User: The target is a TetR family transcriptional regulator from Paenibacillaceae: MSAAPGDKWTLILDAAYRLFGTKGFYETKMSEIADEAGIAKGTLYLYFSSKEELFMAMTKRDHDRFLGKLDQMLEQSESLQEQLRAVADHHLTYYFGVKRYPRLFFQAPNNDQALMEMMHAFRRTYMARVASMLERAGIEEAQMHGASFIGMLDVFKMDILTNNNFTEADLQHRIQFAVRLFHDGCRGARD

The starting minibinder is: GEEDERLLKIALSQLESLLKFLGYKISEEDREELKEKIRELIKKNREKGNDTDKVNMIVYMIIQFFLAAPPYIETDKHLDVVLAMLDFFISQ

Predicted complex (target, then binder):
Amino acid sequence: MSAAPGDKWTLILDAAYRLFGTKGFYETKMSEIADEAGIAKGTLYLYFSSKEELFMAMTKRDHDRFLGKLDQMLEQSESLQEQLRAVADHHLTYYFGVKRYPRLFFQAPNNDQALMEMMHAFRRTYMARVASMLERAGIEEAQMHGASFIGMLDVFKMDILTNNNFTEADLQHRIQFAVRLFHDGCRGARD
Amino acid sequence: GEEDERLLKIALSQLESLLKFLGYKISEEDREELKEKIRELIKKNREKGNDTDKVNMIVYMIIQFFLAAPPYIETDKHLDVVLAMLDFFISQ
């Protein structure tokens, strides 16, 4: 089946996402994923040979979607301020939307070397996108500014994932704060 | 207890794999030091409450720190930094 709705591949990854998100990677069994997806366990193993492989595929799908959406939002942005907002909004809104599933992150199979390589490669690609954005806007030391911007967003991500009282208003405030801080700083007003 | 030992095994495996990923060659002495530090973290976390997710969160934060950071830390210092981060969270 293709990637269309109802595709067994998509059904399996969506089921895995829900179960890994609610129970965590280590507590989730392949049989439970098969049941959640509405397929036989043997059929699940035709697609994925292990829980680790399934988690990797789910993660890669999320990374590709994240980068694709970011590229789309940046294409629609004209100014540095709009581009900073696109990055901050996309980054923080993603984690706000999944904050009820913190075990996707905290109980991931982080001892898997291939997963570590995938996560590292994702971060390099994301960083390169942001640095390139800043370079085109004429910002000096774009790689360092981009790393600092993403680093601050990562601090806010941790607040989102760990703070049960984090609201939509808090989300909008953090986006606005990040954009204001770096837009004013990046323009070189202090010289 | 049994939950604590399972949590210890997972946390130790993840931090050992991180150190391996970073090119650090962990000795048996280093492994025992890391293991005892994780035990101390688990004990402190239990004394404050029973949320095992906080230990998992702390290990995740350590891993993400290294995966995000440029390679400014010399290979032989990676364990020292991991232990210092664990000490920080134990003291909280």

Advisor: All structures and binding outcomes here are computed, not measured.

User: Step 1 is Asp53Pro/Asn56Thr/Tyr60Phe/Ala68Gln, in binder helix 3. Asp53 salt-bridges target Arg103 and hydrogen-bonds Gln107, Asn56 and Tyr60 meet target Phe106, Tyr60 hydrogen-bonds target Lys157, and Ala68 touches target Arg123. Is the prediction better, worse or a tie?

Advisor: Worse. Pro53 has no lasting contact, Thr56 only grazes target Phe106, and Phe60 lacks the hydroxyl for target Lys157. These losses may outweigh Gln68's new contact with target Asp154.

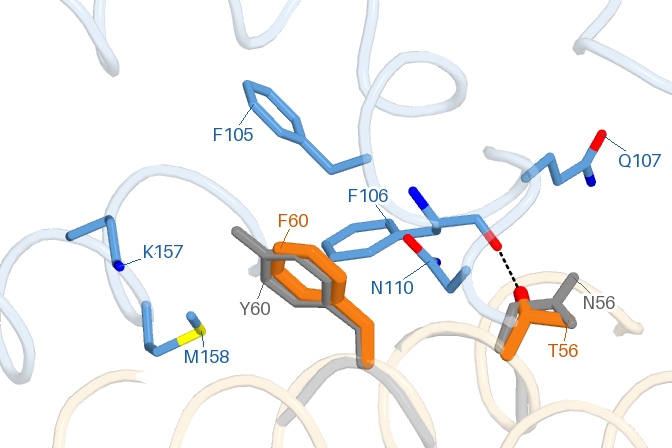
Tyr60Phe and Asn56Thr near target Phe105, Phe106 and Lys157, with old side chains gray, new ones orange and target residues blue. The close-ups each come from a single predicted structure, whose polar contacts are dashed; the description keeps to bonds found in a majority of the models.

User: Step 2 is Gln14Tyr/Ser17Ala/Phe21His/Asn56Ala. Gln14 hydrogen-bonds target Tyr26 and Ala108, Ser17 bonds to target Asn111, Phe21 covers target Met116, Glu117 and His120, and Asn56 meets target Phe106. Does this hurt binding?

Advisor: Yes, predicted binding suffers badly. The variant cannot be placed reliably on the target, so contacts cannot single out a cause.

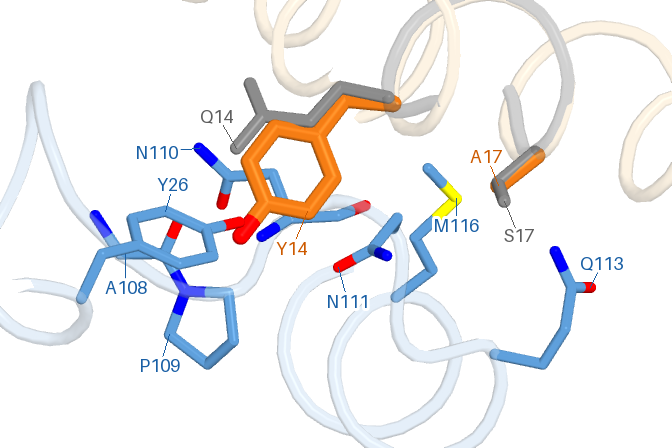
Gln14Tyr and Ser17Ala, laid onto the reference pose, near target Tyr26, Ala108 and Asn111.

User: Step 3 is Ser17Gly/Asn56Gly, removing side chains that touch target Asn111 and Phe106, respectively. True or false: this variant is predicted to bind less tightly than the reference.

Advisor: False; it is predicted to bind more tightly and becomes the reference. Gly17 keeps a backbone hydrogen bond to target Gln113, which binder Lys20 and Phe21 now also reach, and binder Leu67 meets target Met119. Some hydrogen bonds to target Tyr26 and Asn111 disappear. Glycine usually costs helix stability, but here it may let the helices sit closer to the target.

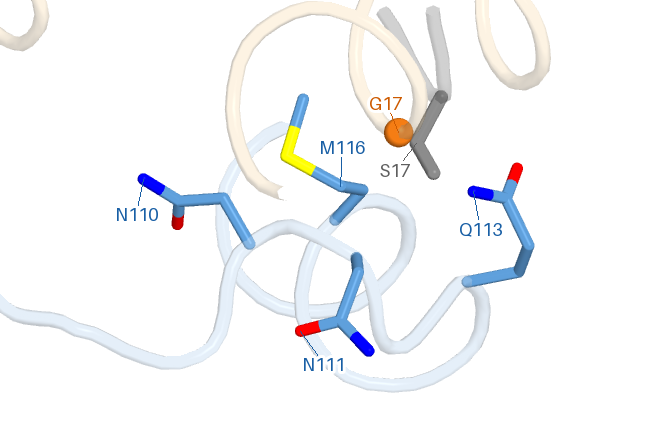
Ser17Gly beside target Asn111, Gln113 and Met116.

User: Step 4 is Gln14Arg/Gly17Ser/Phe21Ile/Ile63Glu. Gln14 and Ile63 both touch target Asn110, Gly17 bonds to target Gln113, and Phe21 and Ile63 share target Met116. Would you keep it or drop it?

Advisor: Drop it; modelled binding falls sharply. The binder shifts, Arg14 makes only glancing contacts, and Ile21 misses target Glu117 and His120. Glu63 hydrogen-bonds target Asn111 but leaves Met116, plausibly because a carboxylate suits that greasy side chain poorly.

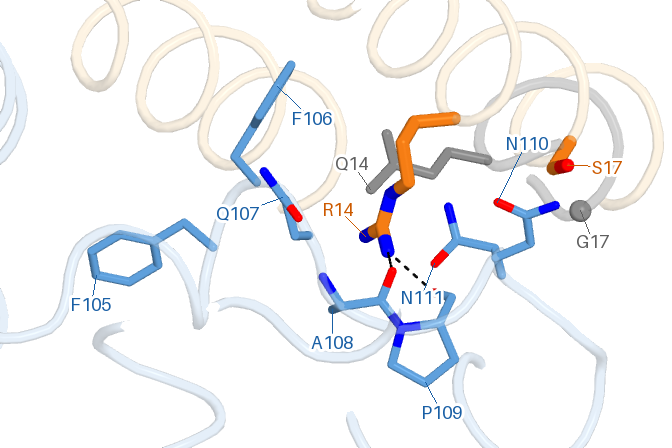
Gln14Arg and Gly17Ser along target residues Phe105 to Asn111.

User: Step 5 is Asp53Ser/Met57Ile. Asp53 pairs with target Arg103, while Met57 lies against target Phe106 and Thr162. Would you expect this to destabilise the complex?

Advisor: Yes, the complex is predicted to be less stable. Ile57 keeps both partners, but Ser53 trades the salt bridge for contact with target Phe106, which binder Tyr60 loses. The missing charge pair is a plausible cause.

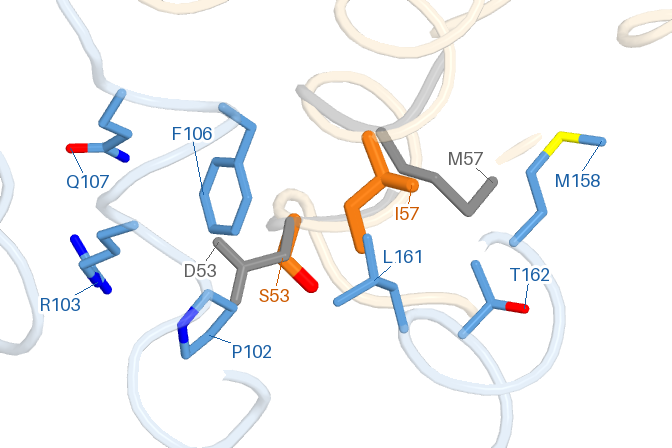
Met57Ile and Asp53Ser near target Arg103, Phe106 and Thr162.

User: Step 6 is Ser13Thr/Lys20Asp/Gly56Leu/Met57Gln. Ser13 skims target Tyr26 and Asn111, Lys20 rests on target Gln113, and target Phe106 meets Met57 and, faintly, Gly56. Which tag fits: better, worse or tie?

Advisor: Worse, by a wide predicted margin. Thr13 and Leu56 reach target Asn111 and Gln107, respectively, and Gln57 keeps its partners. However, Asp20 nearly loses target Gln113, and binder Phe21 no longer bonds to it. Bulk at 56 may undo the closer fit.

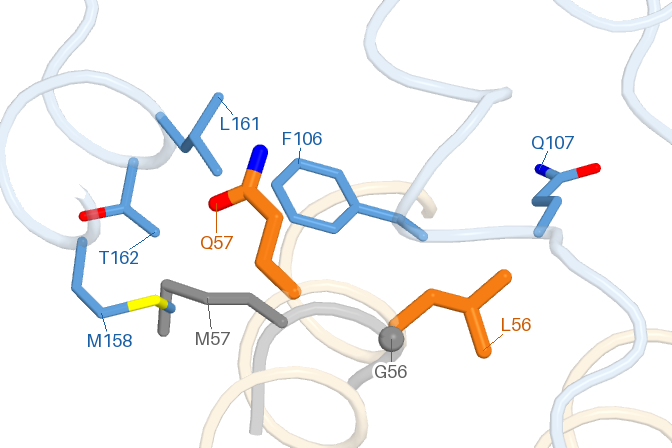
Met57Gln and Gly56Leu beside target Phe106, Gln107 and Thr162.

User: Step 7 is Arg6Lys/Leu67Phe. Arg6 salt-bridges target Glu27, and Leu67 touches target Met119 and His120. Do these swaps hurt binding?

Advisor: No, predicted binding is essentially unchanged, and the reference stays. Lys6 loses the salt bridge, while Phe67 adds target Met116 and Arg123 to its partners. The loss and gain may cancel, or both may be minor.

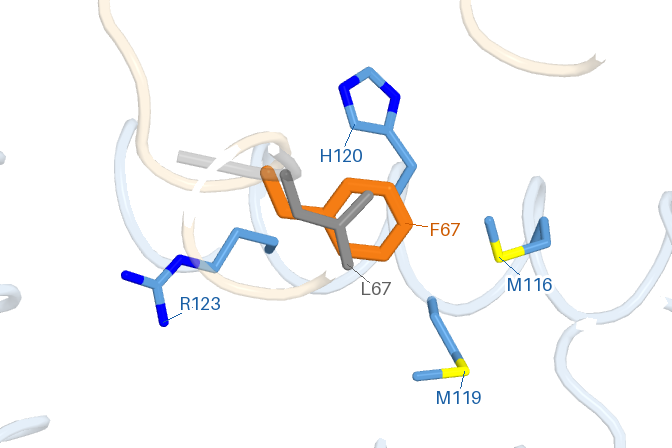
Leu67Phe among target Met116, Met119, His120 and Arg123.

User: Step 8 is Ile10Asn/Gln14His/Lys20Gln/Ile63Val. Ile10 sits against target Tyr26, Lys20 against target Gln113, and both Gln14 and Ile63 against target Asn110. True or false: this binds less tightly than the reference.

Advisor: True, it is predicted to bind far less tightly. His14 hydrogen-bonds the target backbone at Phe106 and Ala108, but neither it nor Val63 holds target Asn110. Asn10 and Gln20 only brush their partners. Looser packing at several sites probably adds up.

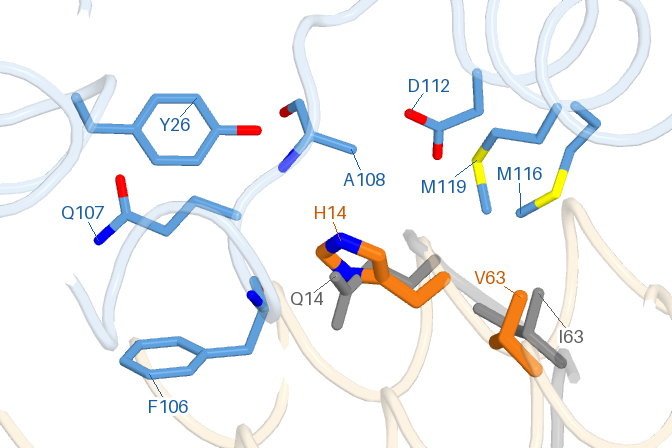
Gln14His and Ile63Val near target Phe106, Ala108 and Met116.

User: Step 9 is Gln14Asn/Asn45Val/Leu67Phe/Ala69Thr. Gln14 bonds to the backbone of target Ala108, Leu67 meets target Met119 and His120, and the other two have no stable target contact. Keep or drop?

Advisor: Either way; computed binding hardly shifts, so the reference stands. Asn14 hydrogen-bonds target Tyr26 and the backbone of Asn110 and Asn111, and Phe67 adds target Met116. The shorter amide seems able to find substitute partners.

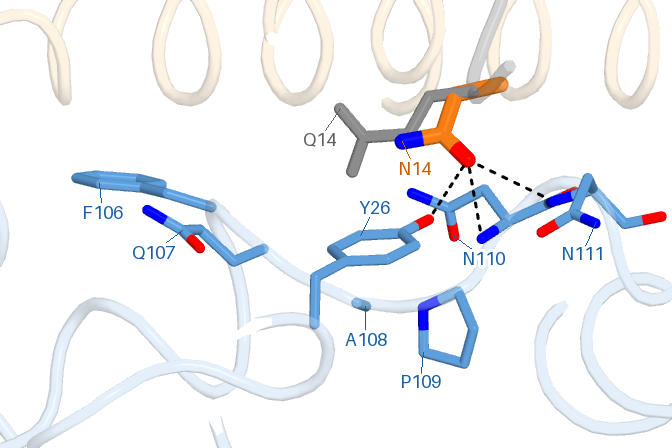
Gln14Asn beside target Tyr26, Ala108, Asn110 and Asn111.

User: Step 10 is Phe21Val/Met57Gln/Tyr60Phe/Leu67Glu. Phe21 and Leu67 lie on the target helix around His120, while Met57 and Tyr60 share target Phe106. Would you expect a less stable complex?

Advisor: Yes, it is predicted to be much less stable, and no dependable binding arrangement emerges. Shrinking one hydrophobic side chain and making two others polar probably strips away too much nonpolar surface.

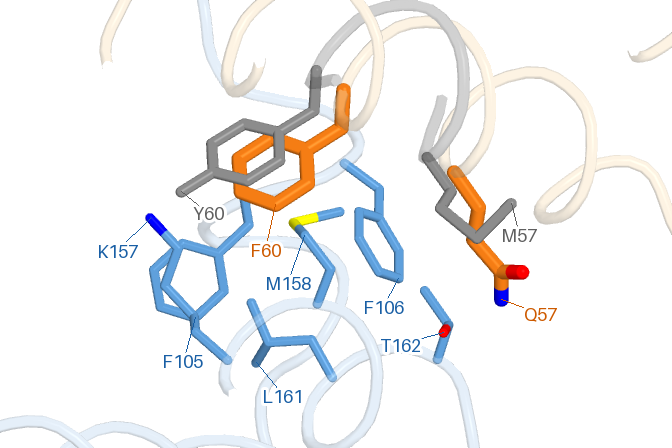
Tyr60Phe and Met57Gln near target Phe105, Phe106 and Met158.

User: Step 11 is Asp53Pro/Gly56Asn. Asp53 salt-bridges target Arg103, and Gly56 just grazes target Phe106. Better, worse or tie?

Advisor: Worse, according to the prediction. Asn56 regains its packing against target Phe106, but Pro53 holds nothing steadily. Losing the salt bridge and reversing a swap from step 3 could both contribute.

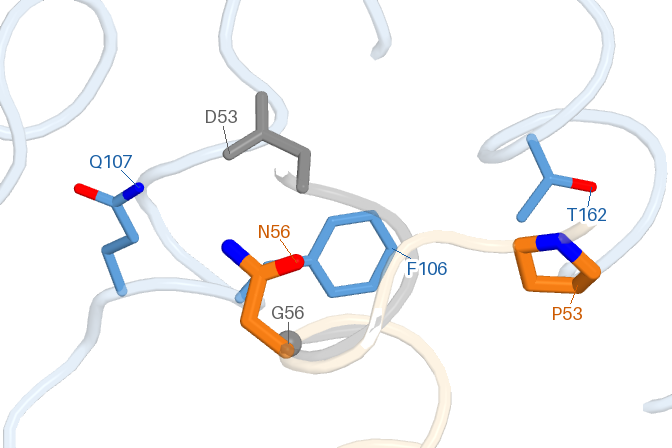
Asp53Pro and Gly56Asn near target Phe106 and Gln107, with the old binder laid onto the new pose.

User: Step 12 is Lys20Arg/Gly56Tyr/Met57Tyr/Tyr60Gln. Lys20 touches target Gln113, Gly56 and Met57 face target Phe106, and Tyr60 nestles against target Phe105, Phe106 and Met158. Does this harm binding?

Advisor: Yes, predicted binding drops steeply. Arg20 keeps its partner and both new tyrosines find extra contacts, while Gln60 hydrogen-bonds target Asn110 but loses Met158. Added contacts apparently cannot replace an aromatic ring in this hydrophobic patch, and the tyrosines may also crowd it.

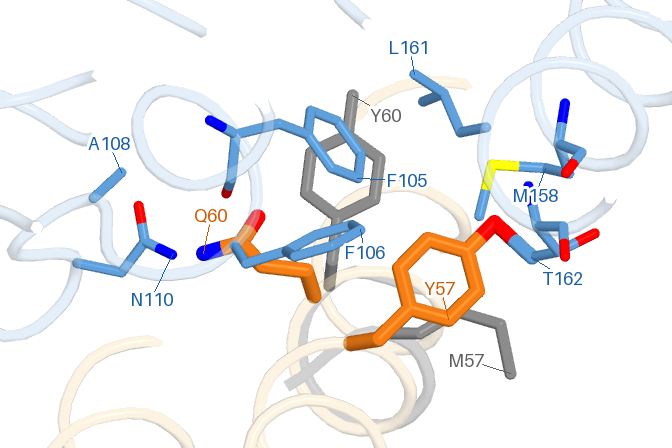
Tyr60Gln and Met57Tyr among target Phe105, Phe106, Asn110 and Met158.

User: Step 13 is Thr52Lys/Lys54Tyr/Leu67Phe/Pro70Gly. Thr52 skims target Arg103, Lys54 skims target Thr162, Leu67 meets target Met119 and His120, and Pro70 has no regular partner. True or false: binding is weaker than the reference's.

Advisor: False; predicted binding is tighter, and all four swaps enter the reference. Phe67 spans target Met116, Met119, His120 and Arg123, and binder Ser13 and Gln14 regain hydrogen bonds to target Asn111 and Tyr26, respectively. Lys52 puts a like charge near target Arg103, while Tyr54 and Gly70 make no lasting contact. Since earlier Phe67 variants only tie, another swap probably contributes, perhaps by removing proline from helix 3.

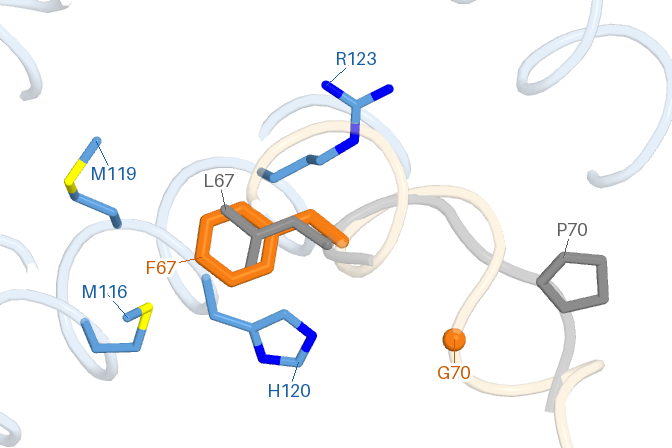
Leu67Phe and Pro70Gly with target Met116, Met119, His120 and Arg123.

User: Step 14 is Lys25Asp/Lys52Asp/Gly56Tyr/Met61Phe. Lys25 has no target partner, Lys52 is near target Arg103, Gly56 brushes target Phe106, and Met61 touches target Met158. Is it one to keep or drop?

Advisor: Drop it; predicted binding suffers. Asp52 removes the like charge, but neither new aspartate finds a partner. Tyr56 presses against target Phe106 and Gln107, Phe61 loses target Met158, and binder Ile63 loses target Met116. The added rings may disturb the seating of helix 3.

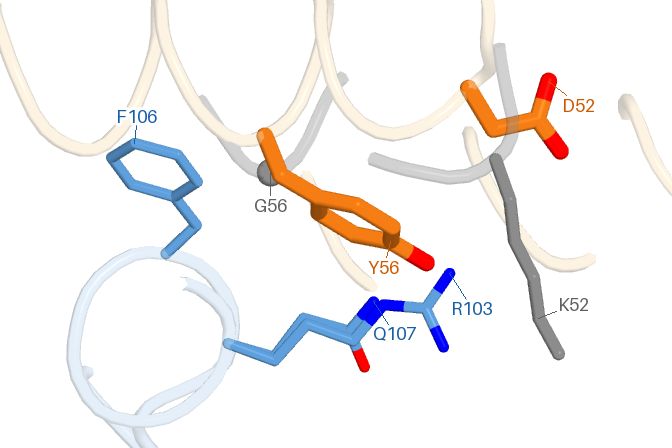
Gly56Tyr and Lys52Asp near target Arg103, Phe106 and Gln107.

User: Step 15 is Ile10Ser/Leu18Val/Phe21Arg/Asp53Leu. Ile10 touches target Tyr26, Leu18 and Phe21 share target Met116, and Asp53 bonds to target Arg103 and Gln107. Is this likely to destabilise the complex?

Advisor: Yes, severe destabilisation is predicted, with no trustworthy placement of the binder. Weakening helix 1's hydrophobic face while removing the salt bridge probably loosens both contact helices at once.

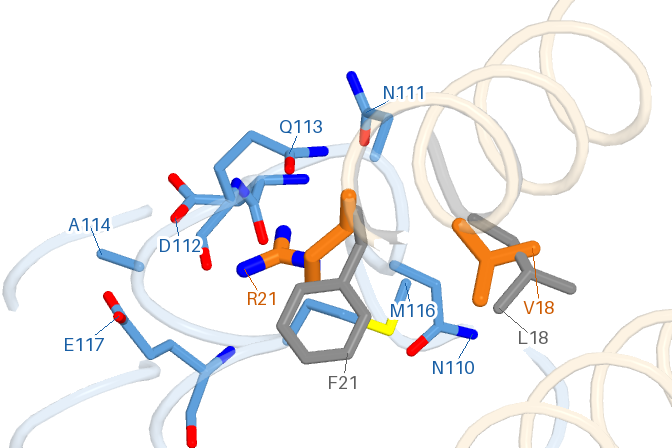
Phe21Arg and Leu18Val, laid onto the reference pose, near target Gln113, Met116 and Glu117.

User: Step 16 is Ile10Asn/Phe21Gly/Tyr60Lys/Ile63Val. Ile10 meets target Tyr26, Phe21 and Ile63 meet target Met116, and Tyr60 sits against target Phe105, Phe106 and Met158 while bonding to Lys157. How would you tag it: better, worse or tie?

Advisor: Far worse in the prediction, and the placement is too uncertain to read contacts. Much hydrophobic surface is gone, and Lys60 would plausibly bring a positive charge into a nonpolar patch beside target Lys157.

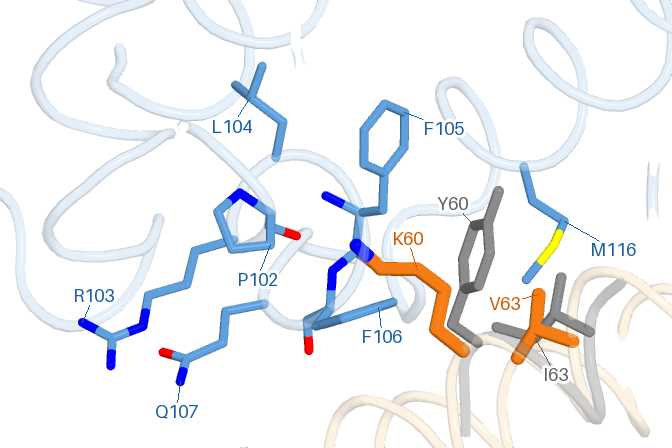
Tyr60Lys and Ile63Val, laid onto the reference pose, near target Phe105, Phe106 and Met116.

User: Step 17 is Asp30Glu/Pro71Glu/Thr75Lys/His78Phe, across binder helices 2, 3 and 4. None of the old residues consistently touches the target. Does this hurt binding?

Advisor: No, it is predicted to help, and this becomes the reference. The new residues also lack target partners, so contacts don't explain the gain. Glutamate and lysine favor helices more than the residues they replace, which might steady the fold.

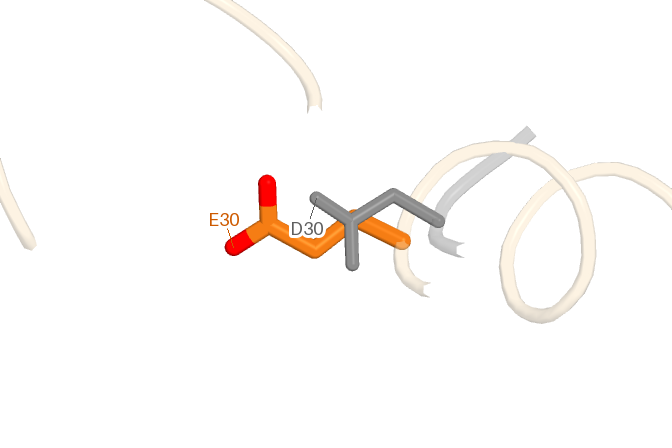
Asp30Glu, with no target residue close enough to draw.

User: Step 18 is Arg6Tyr/Gln14Tyr/Tyr60Phe/Ala68Tyr. Arg6 pairs with target Glu27, Gln14 hydrogen-bonds target Tyr26 and Ala108, Tyr60 bonds to target Lys157, and Ala68 skims target Arg123. True or false: this binds less tightly than the reference.

Advisor: True; computed binding is far weaker, with no reliable docked arrangement. The swaps remove the charge at 6 and the hydroxyl at 60, and Tyr14 may be too bulky for the target loop, consistent with step 2.

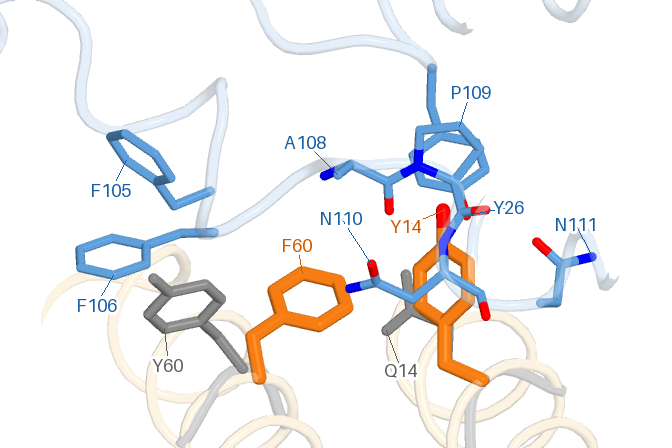
Tyr60Phe and Gln14Tyr, laid onto the reference pose, near target Tyr26, Phe106 and Ala108.

User: Which design is best overall?

Advisor: The step 17 design, which is predicted to bind far better than the start. It carries Ser17Gly/Asn56Gly, Thr52Lys/Lys54Tyr/Leu67Phe/Pro70Gly and Asp30Glu/Pro71Glu/Thr75Lys/His78Phe.

Its sequence is: GEEDERLLKIALSQLEGLLKFLGYKISEEEREELKEKIRELIKKNREKGNDKDYVGMIVYMIIQFFFAAGEYIEKDKFLDVVLAMLDFFISQ

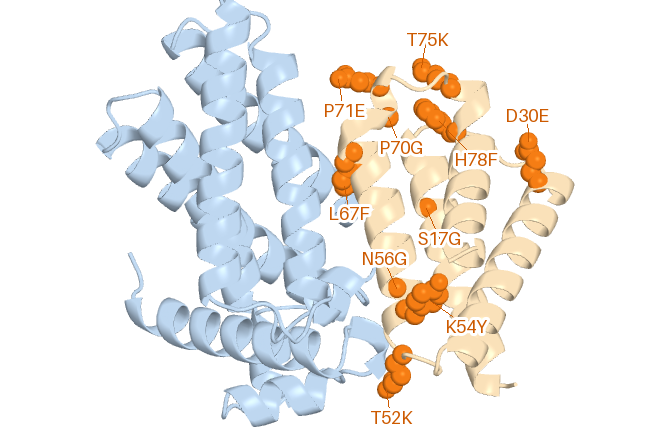
The final complex, with the target pale blue, the binder pale orange and side chains that differ from the start as orange spheres.

User: What does this target want from a binder?

Advisor: The predictions favor two helices covering hydrophobic patches with polar edges. Binder Leu18, Phe21, Ile63 and Phe67 gather around target Met116, while binder Met57, Tyr60 and Met61 cover the patch formed by target Phe105, Phe106 and Met158. These positions suit sizeable hydrophobic side chains, with rings at 21 and 60.

Among polar contacts, they favor an amide at binder position 14 for the target loop from Ala108 to Asn111, and aspartate at 53 for target Arg103. Binder Ile10 and Lys20 add packing against target Tyr26 and Gln113, while binder Arg6's salt bridge looks more dispensable. Glycines at 17 and 56 are favored together, and replacing the prolines in helix 3 may help indirectly.

The predictions argue against bulk at binder position 56, rings or charge at 14, losing Asp53, and shrinking or charging the hydrophobic core of the interface. Because every step combines swaps, each single-position preference remains an inference.